# Recognizing a strand edge on a Corynebacterium stress protein

A methionine lay at the heart of the site on this Corynebacterium stress protein, projecting from a β-strand flanked by helices. A 64-residue minibinder was modelled against it. All structures and binding effects described here were computed, and none was measured in a laboratory.

Target sequence: MHSYNSIAVGTDGSPTSLVAVRAAASLARVYDAQLTVICAHYTASGSMLNSTNAELSKIDIVTETGSQEILARARAIAEEEQAPRINVVSKAGQPANVLLESVAEYEVDLLVVGNKGMRSLAGRLFGNIPGNVAKKAPVDVMLVDTRAEGHD

Starting binder: DDPPELLYYGEVEKNGDLYELKIEQQGDLFIFVPYNIYDGSEIRVYFKSLETLLDFVEVWLENN

Computed backbone of the complex, before any changes:
């Protein structure tokens, strides 16, 4: 029986990403796996300067301080789900790069991201074509889509 | 991209909700798609092997 040992989830604090955190935490409990919650924050690095202003204006800016608040909320969610080992990580950079670097760094074998709307982490990470997610990801990937979240 | 091929379709009750379950294949990827009929929520899990997908489905069915 295949098992997961290291599960990662990305969050930007959006409702969809926090539902993904809960799903990942529940799986971490079930598999007795480490959970790593990852939030990318903004920096004025050369990498961010390669983006067009229009692309940047479509993204809420997450500061380092803001990322700590997001991760505190995500940790609380993961604790509610009784994830056995929770690590929260804030890293400077583009979300997709931060997630892929973290997959290697923490030896992740399952990556979890929210998949709702054009501002979803999955959309920013892998574009609007879900089939490309697993082709580009080095590990198994779960996309969480929550039509019933608090927008009703 | 080739359209995904449907390998399995079924319905199951889990935690009082009714789910529509699909297993699809797209190229070398195997995809598990549980869709909750009551609230419209969906997850899509992409696996590099069918064996891993089937193990995951068993775990998913047995747990909350």
């Amino acid at each position: 029986m295949h098992s997961y040992n290291s599960i990662a989830v990305g969050t930007d604090g959006s409702p969809t990403s926090l539902v993904a955190v809960r799903a990942a935490a529940s799986l971490a409990r079930v598999y007795d796996a480490q959970l790593t919650v990852i939030c990318a924050h903004y920096t004025a690095s050369g990498s961010m300067l390669n983006s067009t202003n229009a692309e940047l204006s479509k993204i809420d800016i997450v500061t380092e301080t803001g990322s700590q608040e997001i991760l505190a909320r995500a940790r609380a969610i993961a604790e509610e789900e009784q994830a056995p080992r929770i690590n929260v990580v804030s890293k400077a950079g583009q979300p997709a790069n931060v997630l892929l670097e973290s997959v290697a760094e923490y030896e992740v074998d399952l990556l979890v991201v929210g998949n709702k709307g054009m501002r979803s982490l999955a959309g920013r990470l892998f574009g609007n074509i879900p089939g490309n997610v697993a082709k580009k990801a080095p590990v198994d990937v779960m996309l969480v889509d929550t039509r019933a979240e608090g927008h009703d | 991209d080739d359209p995904p091929e449907l390998l399995y379709y079924g319905e199951v009750e889990k935690n009082g909700d009714l789910y529509e379950l699909k297993i699809e294949q797209q190229g070398d990827l195997f995809i598990f798609v549980p869709y909750n009929i009551y609230d419209g929520s969906e997850i899509r899990v992409y696996f590099k092997s069918l064996e891993t997908l089937l193990d995951f489905v068993e775990v998913w069915l047995e747990n909350n």

The binder's fourth strand made backbone hydrogen bonds with target V141, L143 and D145, and its I43 and V45 covered that methionine, M142. Each mutant was compared with its parent, the best design up to that point. All replacements were in the binder.

## The helix and its tail

The first mutant combined F56->P and N64->L. Helical F56 had rested against target Y4, L27, Y31 and M142, while N64 grazed target S26 and R29. Predicted association was strongly disfavored relative to the parent. No reliable pose emerged, probably because proline both removed the aromatic ring and disturbed the helix.

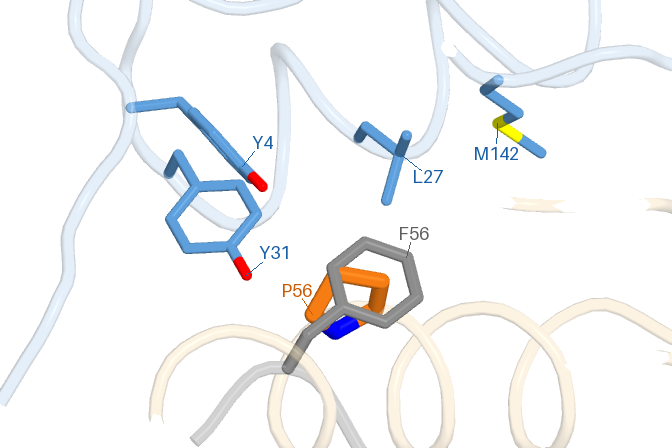
F56->P, with the old side chain gray, the new one orange, and target Y4, L27, Y31 and M142 blue. Only one of the repeated predictions is pictured each time, with dashes for its possible hydrogen bonds; the description keeps to bonds found in a majority of the models.

F56->W and N64->Y came with T52->Q, at a threonine touching target H2. This mutant was expected to bind far less tightly. It could not be placed with confidence; tryptophan may have been too bulky, although its effect was not isolated.

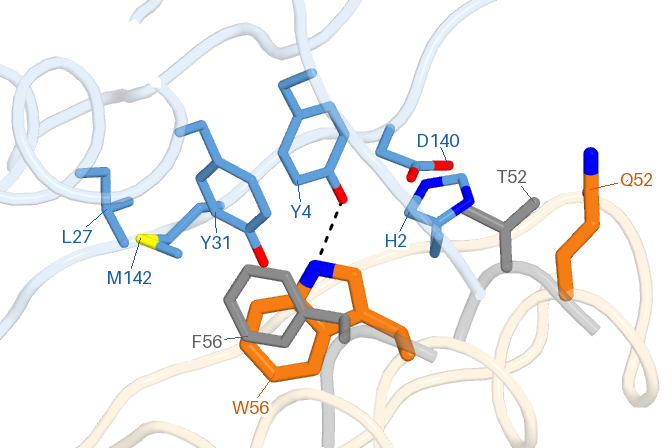
F56->W and T52->Q near target H2, Y4, L27, Y31 and M142.

I43->A and N63->S shortened residues touching target M142 and V30, respectively. The pair was predicted to be neutral for binding, and the parent was retained. A43 barely reached M142 and S63 met target S26, while new contacts from binder V59 and E62 to V30 perhaps compensated.

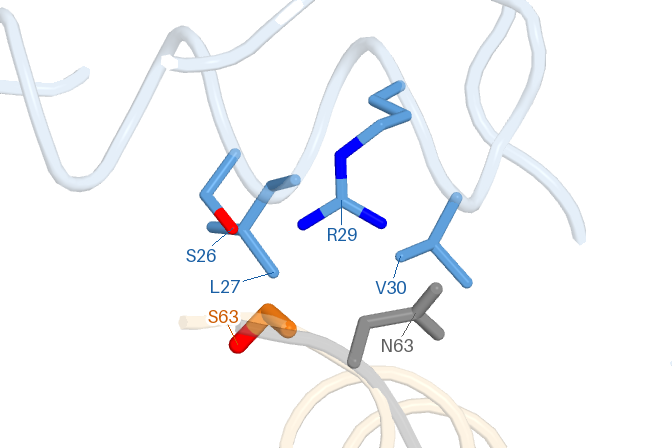
N63->S near target S26 and V30, with the parent laid onto the new pose.

## The pairing strand and its neighbors

S41->I replaced a serine grazing target D145, T146 and R147, and R44->E reversed a charge where the backbone paired with target L143. Following these replacements, the binder was predicted to bind more tightly, and it became the parent. The pairing persisted, and binder F47, K48 and T52 gained contacts with target D140, V139 and Y4, respectively. Neither replaced residue made a new contact that explained the gain.

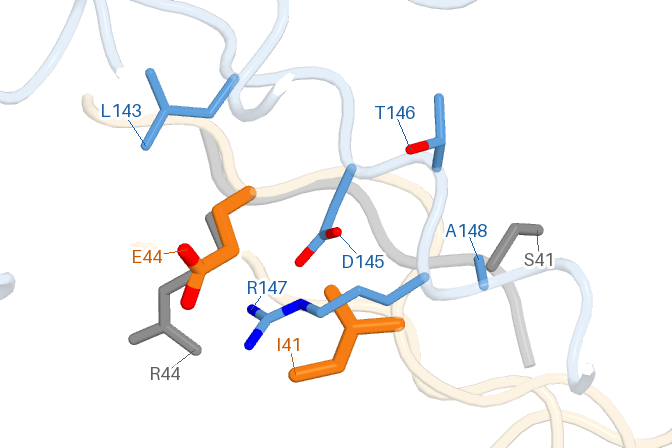
R44->E and S41->I beside target L143, D145 and R147.

Next came D1->E, K48->G and D55->T. D1 had formed a salt bridge with target K135, K48 had engaged target A137, V139 and D140, and D55 had brushed target Y31. Computed association was disfavored. The pose shifted, E1 found no steady partner and G48 scarcely touched the target, suggesting that useful anchors had been lost.

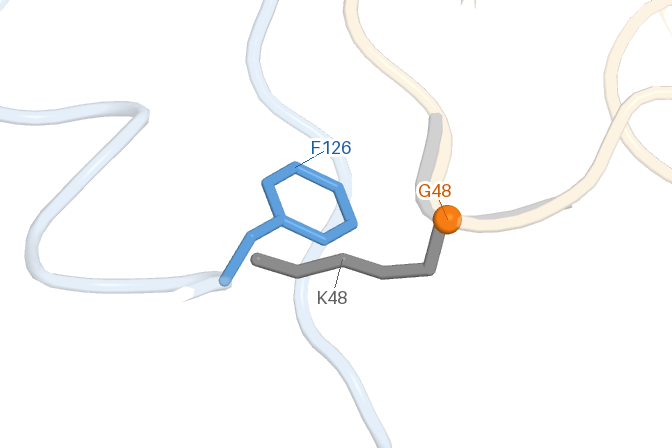
K48->G and target F126, with the parent laid onto the new pose.

E42->K, I43->V and Y46->W altered the strand. E42 had paired with target D145, I43 had covered target M142 and V144, and Y46 had paired with target V141 while touching A134 and L143. The mutant was expected to bind less tightly. Pairing survived, but W46 traded L143 for target G131 and binder K48 lost contacts, so the larger ring may have fitted less well.

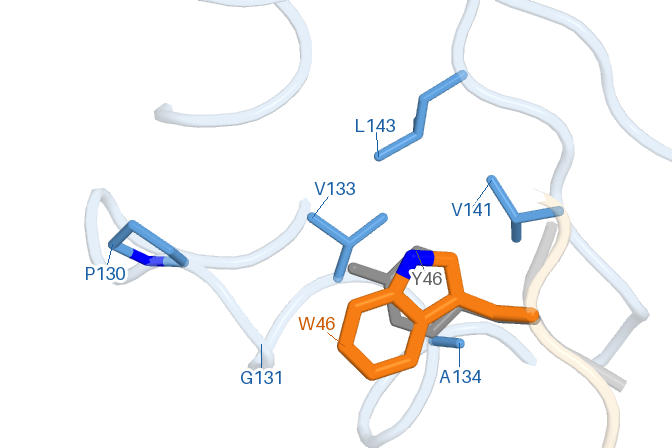
Y46->W among target G131, A134, V141 and L143.

I43->Y and V45->I enlarged both strand residues covering target M142. Together they were predicted to be detrimental. Both kept their partners, but binder F47 and K48 let go of target D140, as though the added bulk had displaced the strand's end.

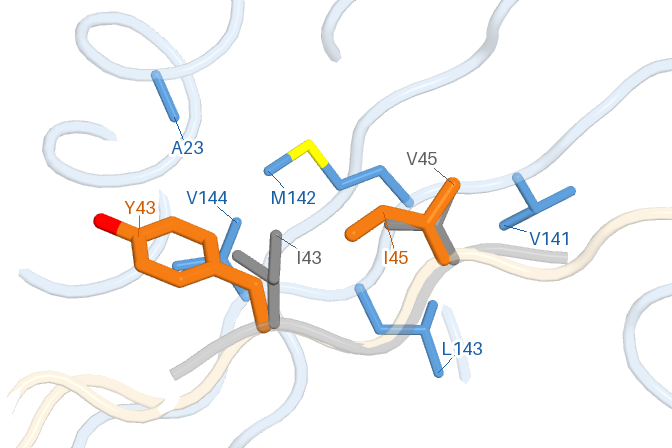
I43->Y and V45->I beside target M142 and V144.

V45->S, F47->N and F56->W changed residues that had touched target M142, D140, and L27 with Y31, respectively. Afterward the binder was predicted to bind far less tightly. No dependable pose was found, plausibly because two hydrophobic side chains had become polar, with tryptophan again a possible contributor.

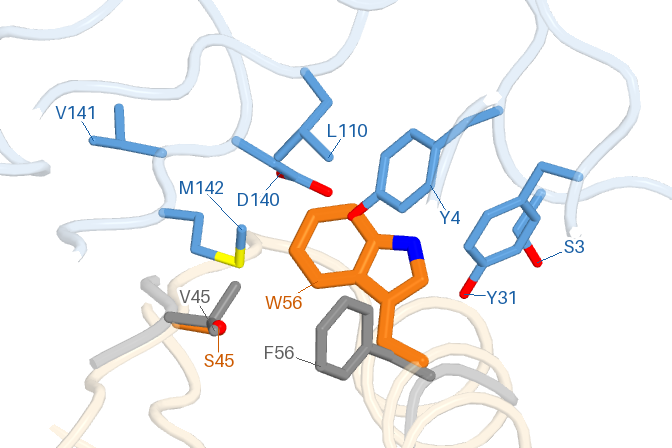
F56->W and V45->S near target Y4, Y31 and M142, with the mutant laid onto the parent's pose.

I43->S, over target M142 and V144, accompanied K48->R, beside target A137, V139 and D140. Modelled association was disfavored relative to the parent. S43 made only glancing contacts, and R48 kept just the hydrogen bond to A137, suggesting that positive charge alone did not reproduce lysine's fit.

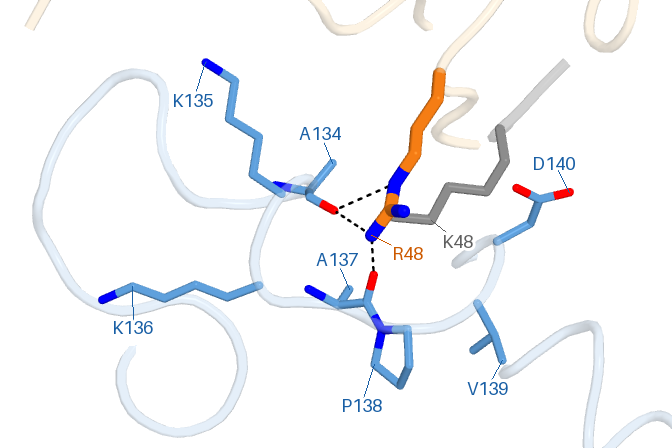
K48->R beside target A137, V139 and D140.

## The charged flanks of the target strand

I37->K, E42->L and T52->R came together. I37 had lacked a steady partner, E42 had paired with target D145, and T52 had touched target Y4. This mutant was expected to bind more tightly and became the parent. L42 kept the pairing and lay against target D145 and R147, R52 met target H2 and formed a salt bridge with D140, and K37 grazed target H151. Removing a negative charge beside one aspartate and adding a positive charge beside the other may both have helped.

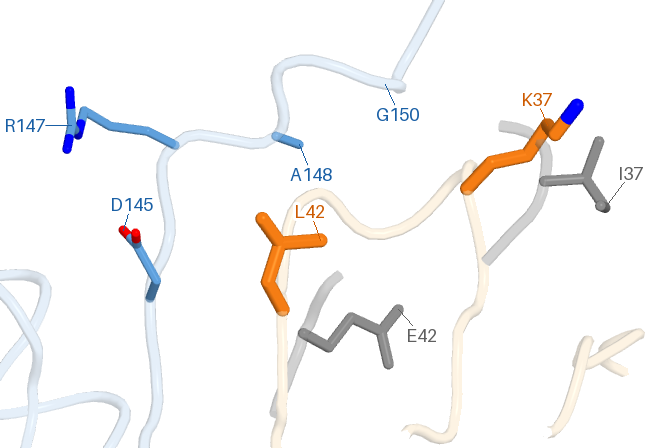
E42->L and I37->K near target D145 and R147.

Y46->F removed a hydroxyl near target A134 and L143, D55->K reversed a charge beside target M1 and H2, and F56->M replaced the ring on target Y4 and L27. The combination was predicted to be strongly detrimental. F46 kept its partners, but the pose shifted, with K55 and M56 both meeting target Y31. Losing the hydrogen bond from D55 to the target H2 backbone probably contributed.

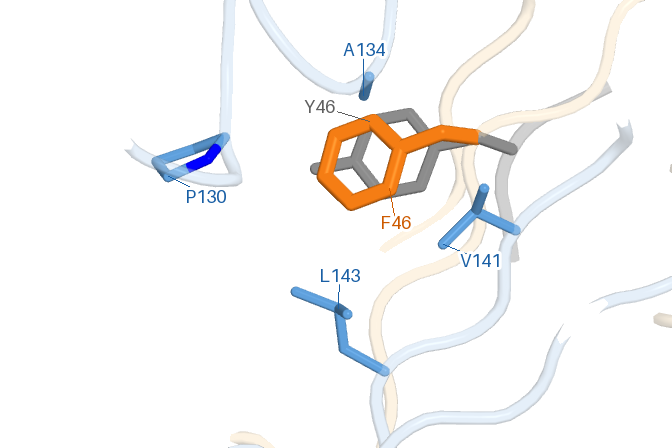
Y46->F among target P130, A134, V141 and L143.

Y46->F recurred with L42->S, at the leucine against target D145 and R147. With these replacements, computed binding was much weaker. S42 retained only its backbone pairing, while F46 kept its contacts and added target P130. Lost leucine packing was a likely cause, though the missing hydroxyl could also have mattered.

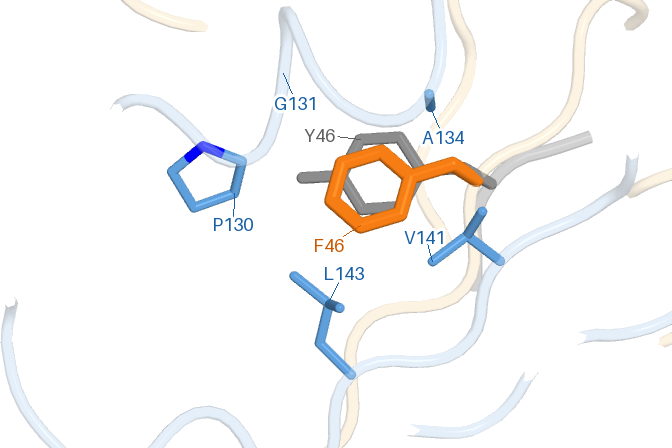
Y46->F beside target P130, G131, A134 and L143.

R52->H changed the residue spanning target H2 and D140, and N63->S the one touching target V30. Predicted association was favored, and both were carried forward. H52 hydrogen-bonded to H2 and D140, while S63 stayed on V30. Farther away, the backbone of binder N36 and D39 gained bonds to target R147. Histidine's ability to donate and accept hydrogen bonds may have suited its two partners, although it was not tested alone.

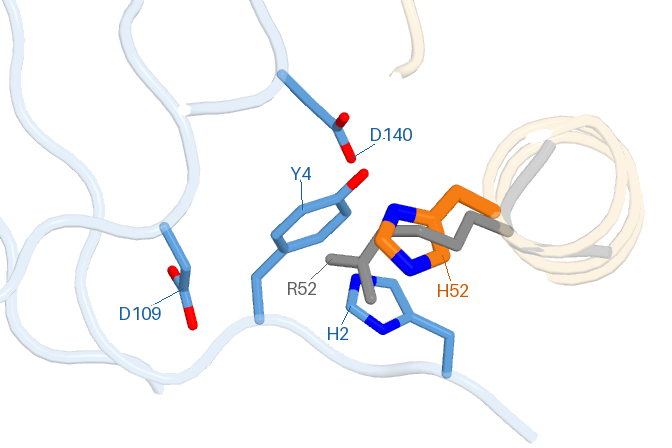
R52->H near target H2, Y4 and D140.

## The strand's adjoining loops

D2->P, D39->T and I41->G followed. D2 had lacked a steady contact, the D39 backbone had bonded to target R147, and I41 had rested on target V19. The mutant was expected to bind less tightly. T39 and G41 merely brushed target A148, and the loop lost its bonds to R147, perhaps because glycine loosened the start of the strand.

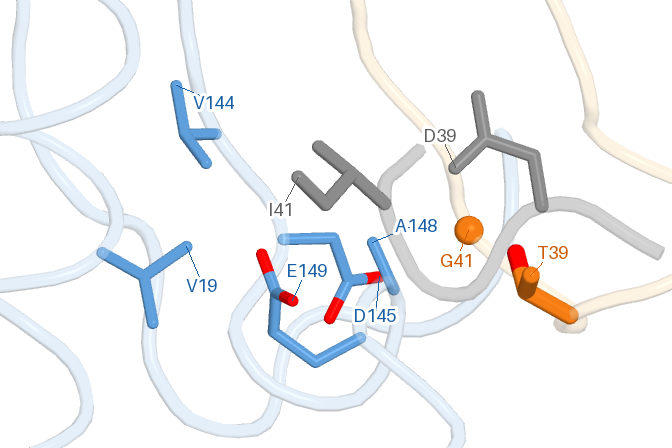
I41->G and D39->T near target V19, A148 and E149.

Y38->D and L42->E placed acids where tyrosine had grazed target R147 and leucine had covered target D145. They were predicted to be highly detrimental. E42 gained a salt bridge to R147, but D38 had no steady contact, and binder N36, K37 and D39 lost their bonds to that arginine. Repulsion from D145 or competition for R147 could have outweighed the new ion pair.

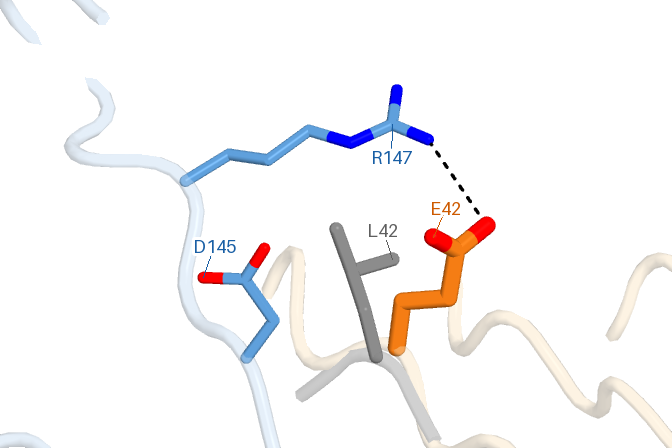
L42->E beside target D145 and R147.

L29->M, K48->M and H52->L were then combined. L29 had touched target A134, K48 had bonded to the target backbone at A134 and A137, and H52 had linked target H2 and D140. Modelled association was strongly disfavored. The binder adopted a different pose, with M29 on target F126, M48 on target D140 and V141, and L52 on target Y4. The lost side-chain hydrogen bonds had probably helped set its orientation.

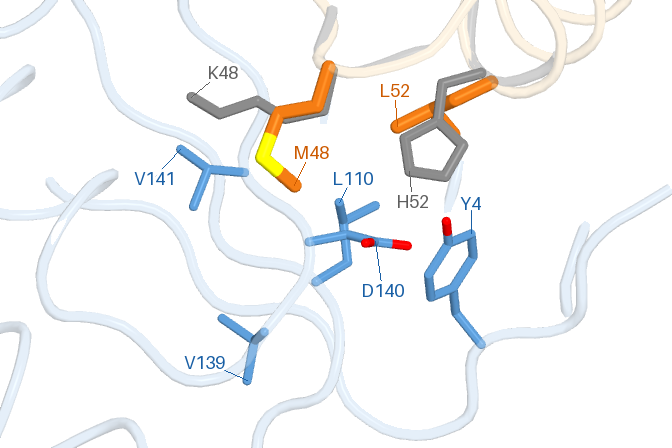
K48->M and H52->L near target Y4, D140 and V141, with the parent laid onto the new pose.

G40->L, V45->K and H52->S altered residues that had engaged target R147, M142, and H2 with D140, respectively. Following these replacements, the binder was predicted to bind far less tightly. Its placement was uncertain; burying lysine against methionine was a plausible penalty, as was straining the loop by replacing glycine.

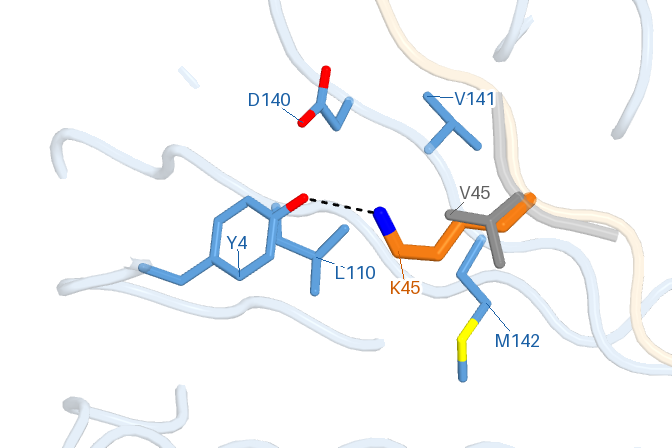
V45->K near target Y4, L110 and M142.

## What the site asked of a binder

The best design was the mutant that introduced R52->H and N63->S. Relative to the start it carried I37->K, S41->I, E42->L, R44->E, T52->H and N63->S. It was predicted to bind far better, through a confidently modelled interface.

Final binder: DDPPELLYYGEVEKNGDLYELKIEQQGDLFIFVPYNKYDGILIEVYFKSLEHLLDFVEVWLESN

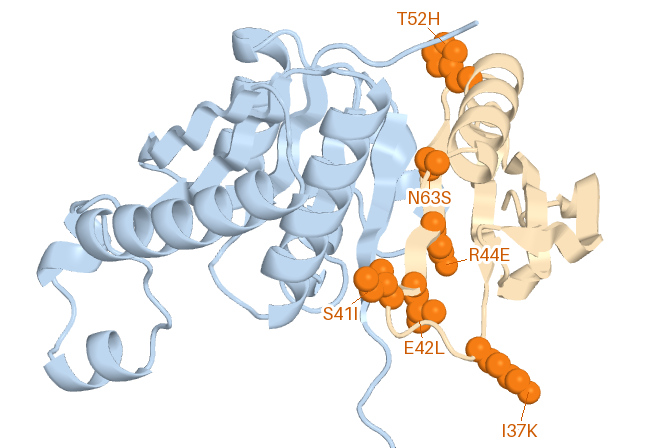
The final complex, with the target pale blue, the binder pale orange and side chains differing from the start as orange spheres.

The predictions favored a binder strand paired through positions 42, 44 and 46 with target D145, L143 and V141. Its preferred side chains were isoleucine at 41 against target V19, leucine rather than an acid at 42, modest aliphatic groups at 43 and 45 over target M142, tyrosine at 46 and phenylalanine at 47. Binder F56 covered the target's hydrophobic patch at L27 and Y31.

Around this core, they favored polar anchors: binder K48 at the target backbone near A137, H52 between target H2 and D140, D55 at the target's N-terminus, and the backbone of binder loop 36–40 around target R147. They argued against proline or tryptophan at 56, polar residues at 45, phenylalanine at 46 and any of the replacements tried at 48. Because every mutant carried several replacements, each of these single-position preferences remained an inference.